A nanobody against a bacterial prolyl isomerase

Our target is a peptidyl-prolyl cis-trans isomerase from Gammaproteobacteria, possibly a single domain of the protein.

The target sequence: MNIKYPALILCAILAQSPLTATAFTHTPTHSTTSGLTYRIIQDGHGKKPALHDEVEILFTSYNAKGEVLEGTLNGVPVILPVSEMFTGLKESLLLMPVGATYEFDIPTHLGYQEEGKSGRQAAKYRIELLRINP

Our starting binder, a nanobody of 117 residues: QVQLQESGGGLVEAGGSLRLSCLGSGLTSSLAYMGWFRQAPGKEREFVASILVSRGQTNYADSVKGRFTISRDNAKNTVYLQMSSLKPEDTAVYYCAGLRRIVSYVWGQGTQVTVSS

The two are predicted to dock like this:
């Protein structure tokens, strides 16, 4: 979640430039040793999934420009077996406590192999983890 | 790429039975789930049933539990929805859906099921 914080507003008549953009605080980016990066939009307090768990999630996927590609239809969660997901998504799900919403940037070396393409593909997701083993 | 083709829709009286089929072609090994959604006129598309491709574990919407059964024939790349005890509120276009391991849906064209009283 991108949260707008009220900055200390100095009512200087600043004839500028994108300086006003600095009044917004962005969620810190986290990195793993594998190169996966993520932001915590809403943290959770529950357990994290194990490799052999199934997870119930809501998701949104994005293209490289940050535009929405697809999301969970009608708010109906999907159940995914963690061990069957591609490398970067598997790592992503293992990081999330129940109740969390994270955004992930999955680099190409952790990405998926799409039919007809050479090499692995990067992916971007926003994932809300609802339950483990529902 | 994966393509899904539904068949088996039609007109049936209330209390009757109908079997839908979904033939998958192309890269069906990329799917984690296959399943069914439905959409009645003026309503949103809703989940009906799914089957986990690797283990055959099934899941059902509450509205169809006990009446509908999903199954898969791996040899034919086909998923079935056996519908029984049909009600007029089951009238809808039924869509076969696949969920790819990259968490993206693939859809068939839909097949109409009409349940008359």
């Amino acid at each position: 979640m991108n949260i707008k914080y009220p900055a200390l507003i100095l009512c200087a008549i600043l004839a500028q430039s994108p300086l006003t953009a600095t009044a917004f605080t962005h969620t810190p980016t986290h990195s793993t040793t594998s190169g996966l990066t993520y932001r915590i939009i809403q943290d959770g307090h529950g357990k994290k999934p194990a490799l052999h768990d199934e997870v119930e999630i809501l998701f949104t996927s994005y293209n490289a420009k940050g535009e929405v590609l697809e999301g969970t239809l009608n708010g109906v969660p999907v159940i995914l077996p963690v061990s069957e997901m591609f490398t970067g998504l598997k790592e992503s799900l293992l990081l999330m406590p129940v109740g969390a919403t994270y955004e992930f940037d999955i680099p190409t070396h952790l990405g998926y192999q799409e039919e007809g393409k050479s090499g692995r593909q990067a992916a971007k997701y926003r994932i809300e983890l609802l339950r483990i083993n529902p | 790429q994966v393509q899904l083709q539904e068949s088996g829709g039609g007109l049936v009286e209330a209390g009757g039975s109908l079997r839908l089929s979904c033939l998958g072609s192309g890269l069906t090994s990329s799917l984690a789930y296959m399943g069914w959604f439905r959409q009645a006129p003026g309503k949103e598309r809703e989940f009906v049933a799914s089957i986990l491709v690797s283990r055959g574990q099934t899941n059902y919407a509450d509205s169809v539990k006990g009446r509908f059964t999903i199954s898969r024939d791996n040899a034919k790349n086909t998923v079935y929805l056996q519908m029984s005890s049909l009600k007029p509120e089951d009238t809808a276009v039924y869509y076969c859906a696949g969920l790819r391991r990259i968490v993206s849906y693939v859809w068939g064209q839909g097949t109409q099921v009409t349940v008359s009283s």

The site on the target combines hydrophobic residues, including Phe59, Val78 and Leu80 on strands and Leu89 in a helix, with the acidic Glu54, Glu70 and Glu84 and several loops. I number each chain sequentially, so the nanobody follows no antibody numbering scheme. Every structure and binding effect here is a computed prediction, and none has been measured. At each step, a script makes a mutation in the current lead, the best design so far, and we compare the two.

1. We begin with Y105W, in the binder's CDR3. Tyr105 lies against the target's Phe59 and Glu70, and its backbone hydrogen-bonds to Glu70. For binding to the target, Y105W is predicted to be highly beneficial, and this variant becomes the current lead. Tryptophan keeps those contacts, reaches the target's Val78 and adds a hydrogen bond to the backbone of Gly71. The larger ring system, with its NH donor, probably suits this partly polar surface, though CDR2 also gains contacts that may contribute.

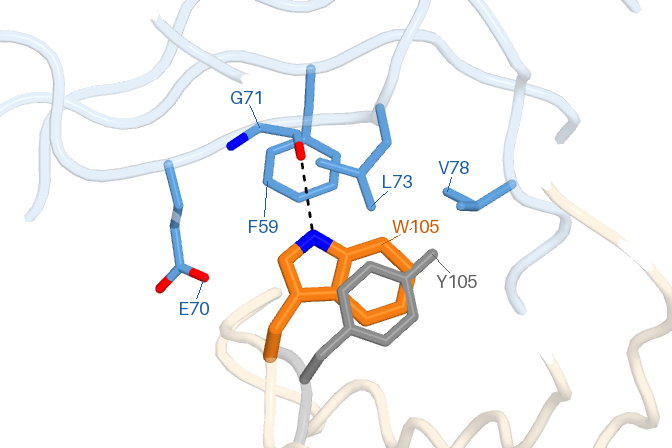
Y105W with the target's Phe59, Glu70, Gly71, Leu73 and Val78, with the old side chain gray, the new one orange and target residues blue. Dashes in these pictures mark polar contacts in a single prediction; only those that persist from model to model count as bonds in the text.

2. Next is Y33F in CDR1, where the binder's Tyr33 rests on the target's Val78. Seemingly, the variant's predicted affinity is lower than that of the current lead, so tyrosine stays. Phenylalanine still meets Val78, but the binder's Arg55 loses its hydrogen bond to the target's His52 backbone, and the binder's Asn59 leaves the target's Ile79. The missing hydroxyl may matter indirectly.

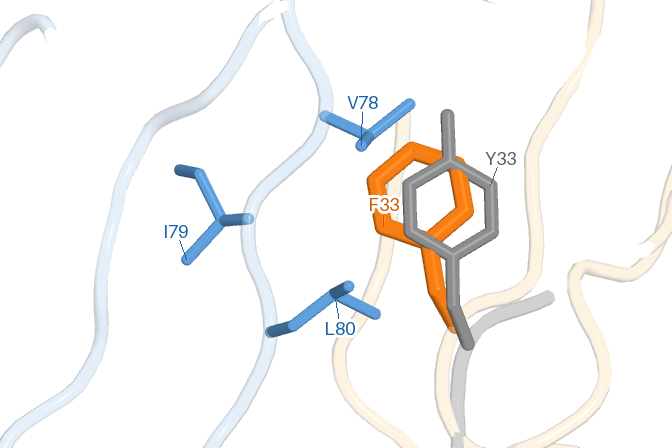
Y33F with the target's Val78, Ile79 and Leu80.

3. Back in CDR3, we have L99Y. The binder's Leu99 nestles against the target's Phe59, Val78 and Leu80. My guess, from the model, is that L99Y greatly weakens binding, and we keep leucine. The variant cannot be placed on the target with confidence, so I have no new contacts to trust. A long, rigid ring with a polar tip may simply not fit this hydrophobic patch.

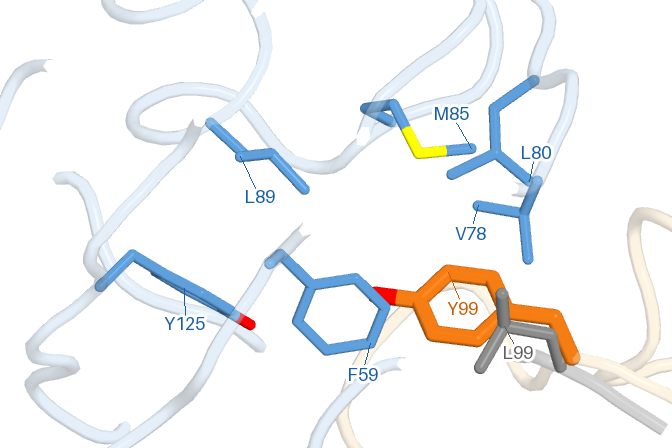
L99Y with the target's Phe59, Val78, Leu80, Met85, Leu89 and Tyr125.

4. S104G removes a small CDR3 side chain, where the binder's Ser104 hydrogen-bonds to the target's Glu70. On this prediction, S104G would make binding essentially no different, and the current lead stands. Glycine only grazes Glu70, and the neighboring Trp105 loses contact with the target's Phe59. I infer that the serine's hydrogen bond is worth little, perhaps because water can satisfy the same groups.

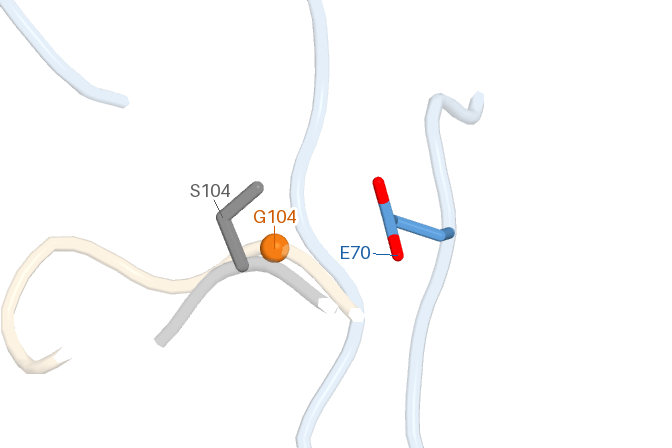
S104G with the target's Glu70.

5. Now we move to CDR2 for Q57T. In the current lead, Gln57 only brushes the target's Glu54, Ile79 and Pro134. For binding, Q57T is computed to be beneficial, and we carry it forward alongside Y105W. Threonine sits against Glu54 and hydrogen-bonds to it, while the binder's Arg101 gains a hydrogen bond to the backbone of the target's Glu84. A short, branched side chain plausibly presents its hydroxyl to the acid with less freedom to lose than a flexible glutamine.

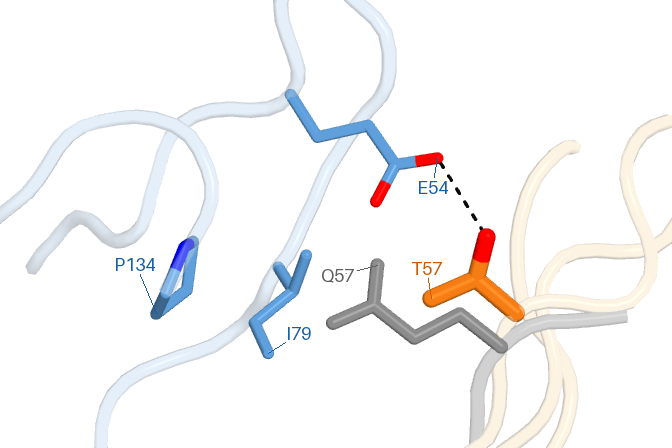
Q57T with the target's Glu54, Ile79 and Pro134.

6. Here Y33F comes up again, now with Thr57 present. The binder's Tyr33 still leans on the target's Val78. The variant's modelled affinity appears far lower than that of the current lead, and we discard it. Phenylalanine keeps the Val78 contact, and nothing else visibly changes, so the contacts do not explain the drop. Still, both backgrounds point to a role for the hydroxyl.

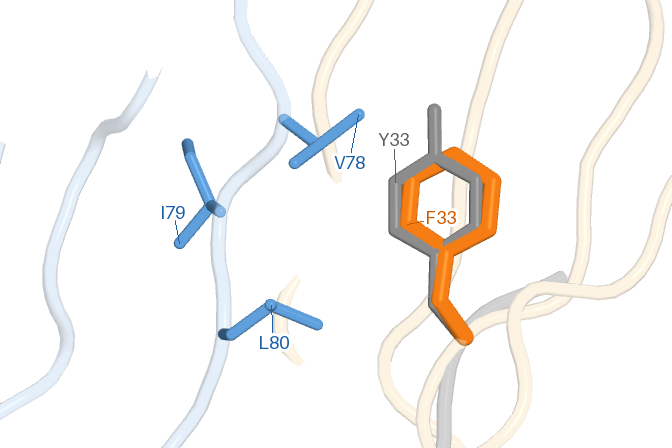
Y33F, in the design carrying Thr57, with the target's Val78, Ile79 and Leu80.

7. Y33I replaces that same CDR1 ring, the partner of the target's Val78, with a branched aliphatic side chain. Going by the prediction, my guess is that Y33I weakens binding greatly, so Tyr33 remains. Isoleucine meets the target's Leu80 instead. The binder's Leu99 and Val103 both lose Leu80, and its Ile102 loses the target's Phe86. Taken with phenylalanine, this suggests that hydrophobicity alone is insufficient here and that the whole tyrosine matters.

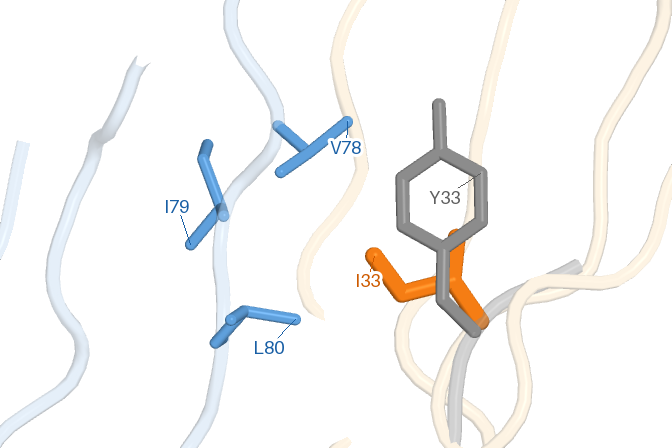
Y33I with the target's Val78, Ile79 and Leu80.

8. L27V shortens another CDR1 residue, Leu27, which lies against Glu115 in a target loop. On this prediction, L27V would leave binding about the same, and we do not adopt it. Valine keeps the contact, and the backbone of the binder's Gln1 gains a hydrogen bond to Glu115. Touching a charged loop residue probably demands little precision from a hydrophobic side chain.

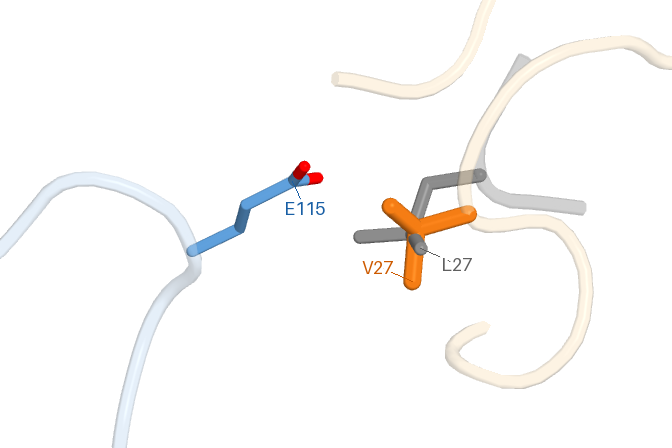
L27V with the target's Glu115.

9. With S104D, we return to the CDR3 serine that hydrogen-bonds to the target's Glu70. For binding, S104D is predicted to be inconsequential, and serine stays. Aspartate puts a negative charge close to Glu70, and the binder's Tyr33 takes over from Leu99 in touching the target's Leu80. You might expect repulsion, but solvent may screen it. As with glycine, the position seems forgiving.

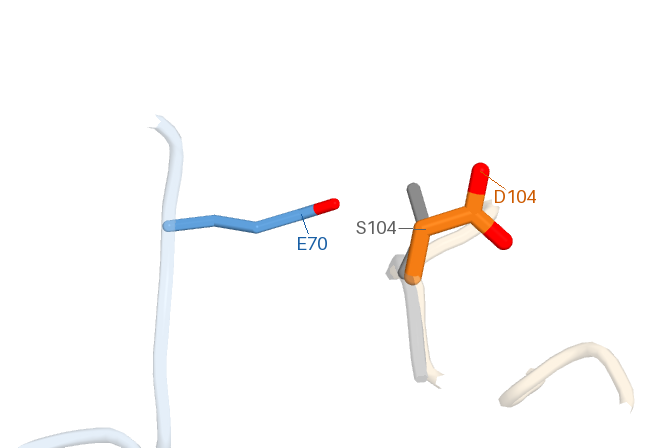
S104D with the target's Glu70.

10. A32G removes a methyl group from CDR1. The binder's Ala32 makes only glancing contact with the target's Leu80, Glu84 and Met85. Seemingly, the variant's computed affinity is lower than that of the current lead, so we keep alanine. Glycine just skims Glu84, and the binder's Arg101 loses its hydrogen bond to that residue's backbone. Having some side chain here may fill a small gap or steady the loop.

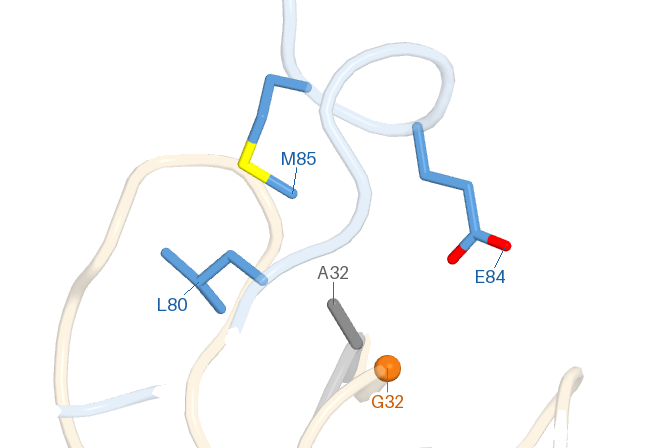
A32G with the target's Leu80, Glu84 and Met85.

11. A32V enlarges the same alanine, at the fringe of the target's Leu80, Glu84 and Met85. My guess from the calculation is that A32V leaves binding roughly unchanged, and the current lead stands. Valine makes firmer contact with Met85, but the binder's Arg101 loses its salt bridge to Glu84, and Tyr33 again replaces Leu99 against Leu80. The gains and losses may cancel.

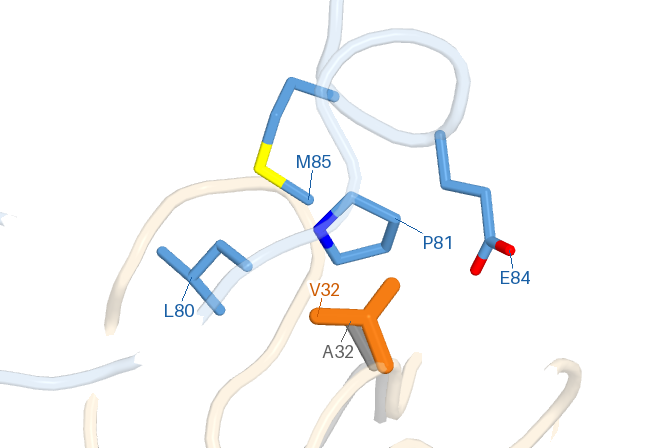
A32V with the target's Leu80, Pro81, Glu84 and Met85.

12. Now consider W105G in CDR3. The binder's Trp105 covers the target's Phe59 and Val78, hydrogen-bonds to the Gly71 backbone, and uses its own backbone to bond to Glu70. On this prediction, W105G would make binding much weaker, and we retain tryptophan. The model finds no reliable arrangement for the complex. Together with the tyrosine comparison, this suggests that the large ring system anchors the loop.

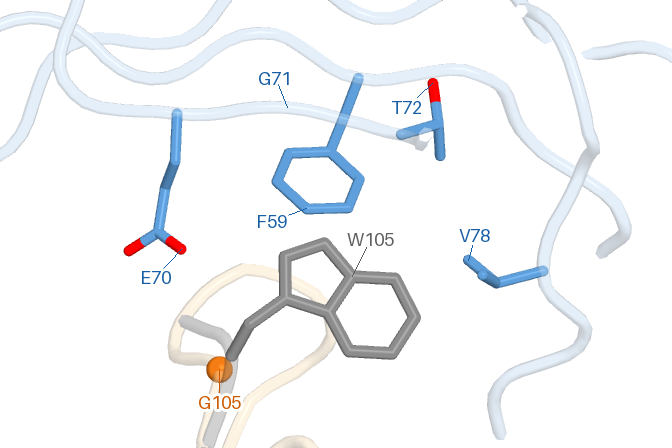
W105G, laid onto the earlier design's pose, with the target's Phe59, Glu70, Gly71, Thr72 and Val78.

13. L99F revisits the CDR3 leucine that contacts the target's Phe59, Val78 and Leu80. For binding, L99F is expected to be very harmful, so Leu99 stays. Phenylalanine touches Phe59 and Leu80 but misses Val78. The binder's Val103 shifts from Leu80 toward the target's Tyr125, and Ile102 loses the target's Phe86. Since tyrosine also fares badly, ring size and shape are a likelier problem than a hydroxyl.

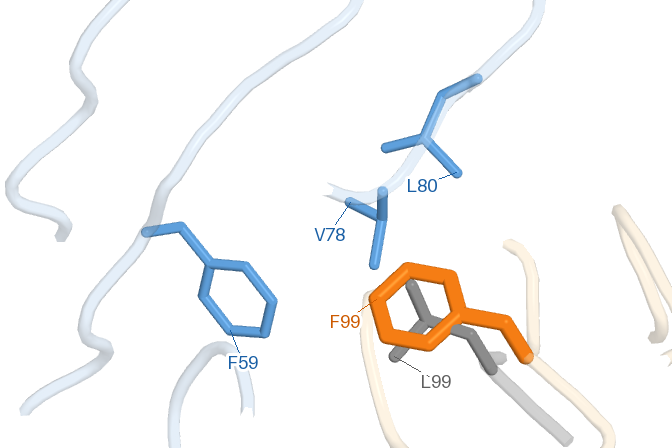
L99F with the target's Phe59, Val78 and Leu80.

14. V103L lengthens a nearby CDR3 side chain. The binder's Val103 sits among the target's Phe59, Leu80 and Leu89. The variant's predicted affinity appears higher than that of the current lead, and it takes over, carrying Y105W and Q57T with it. Leucine keeps Phe59 and Leu89, gives up Leu80 and reaches the target's Tyr125. The extra length probably fills this hydrophobic pocket more fully.

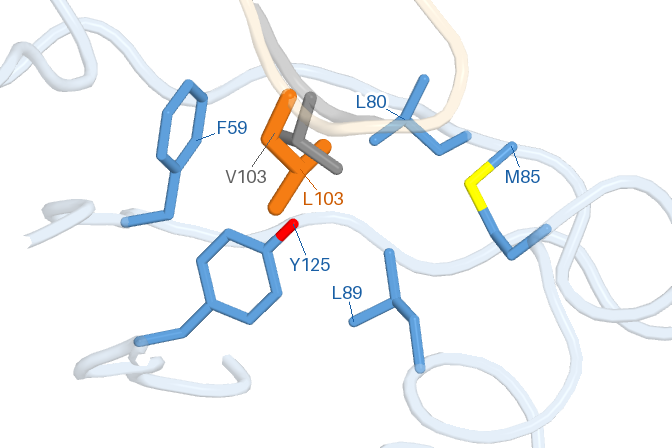
V103L with the target's Phe59, Leu80, Met85, Leu89 and Tyr125.

15. In CDR2, L52V shortens the binder's Leu52, which rests against the target's Glu54 and Pro81. My guess, based on the model, is that L52V leaves binding much as it is, and we keep leucine. Valine holds Pro81 and trades Glu54 for Ile79. The binder's Tyr33 also gains Ile79, while Arg55 loses its salt bridge to Glu54 and Leu99 loses the target's Leu80. This surface seems to accommodate either aliphatic shape.

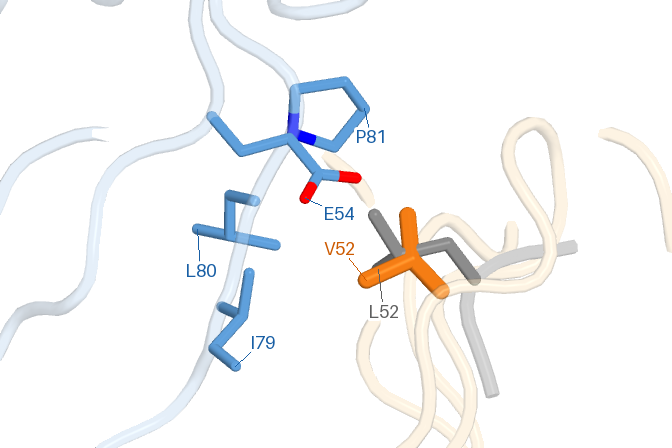
L52V with the target's Glu54, Ile79, Leu80 and Pro81.

16. I102D puts a charge into CDR3. The binder's Ile102 lies against the target's Phe86 and Tyr112, and its backbone hydrogen-bonds to the target's Tyr125. On this prediction, I102D would make binding about the same, and isoleucine stays. Aspartate preserves those contacts, while at the target's Glu70 the binder's Ser104 loses its hydrogen bond and Trp105 gains contact. Perhaps the backbone bond, which either residue can make, matters more than side-chain chemistry.

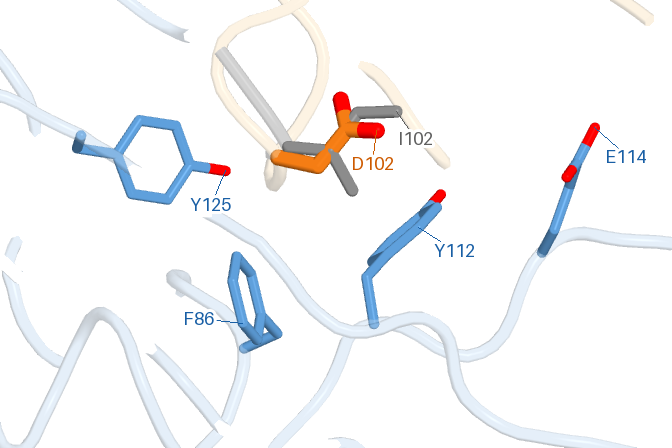
I102D with the target's Phe86, Tyr112, Glu114 and Tyr125.

The best design overall is the one from step 14, combining Y105W, Q57T and V103L. It is predicted to bind far better than the starting nanobody, and its interface is modelled with confidence.

Its sequence: QVQLQESGGGLVEAGGSLRLSCLGSGLTSSLAYMGWFRQAPGKEREFVASILVSRGTTNYADSVKGRFTISRDNAKNTVYLQMSSLKPEDTAVYYCAGLRRILSWVWGQGTQVTVSS

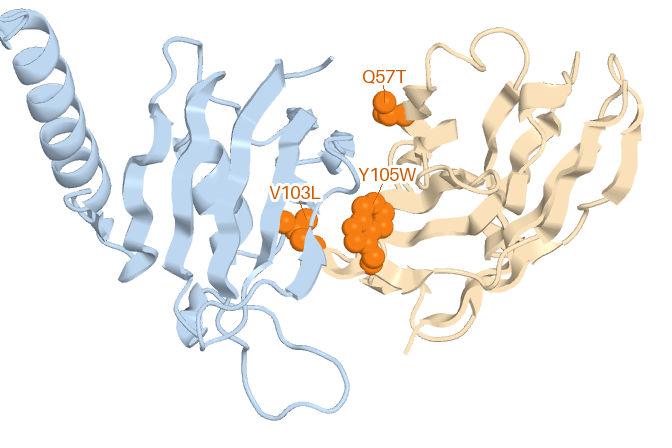
The whole final complex, with the target pale blue, the binder pale orange and the side chains changed by Y105W, Q57T and V103L as orange spheres.

So what does this target want? The predictions favor a CDR3 shaped to the hydrophobic surface around the target's Phe59. On the binder, that means tryptophan at 105, bridging Val78 and the Gly71 backbone, leucine at 103, reaching Leu89 and Tyr125, and leucine at 99, against Val78 and Leu80. They also favor tyrosine at 33 in CDR1, alanine or valine at 32, and threonine at 57 in CDR2 to meet the target's Glu54.

Around this core, the binder's Arg55 and Arg101 form salt bridges with the target's acids, and framework residues contact its Leu73, Asn74 and Val76, although no step tests those binder positions. Binder positions 27, 52, 102 and 104 tolerate the substitutions tried, without a predicted gain. What the predictions advise against is an aromatic ring at 99, phenylalanine or isoleucine at 33, and glycine at 32 or 105.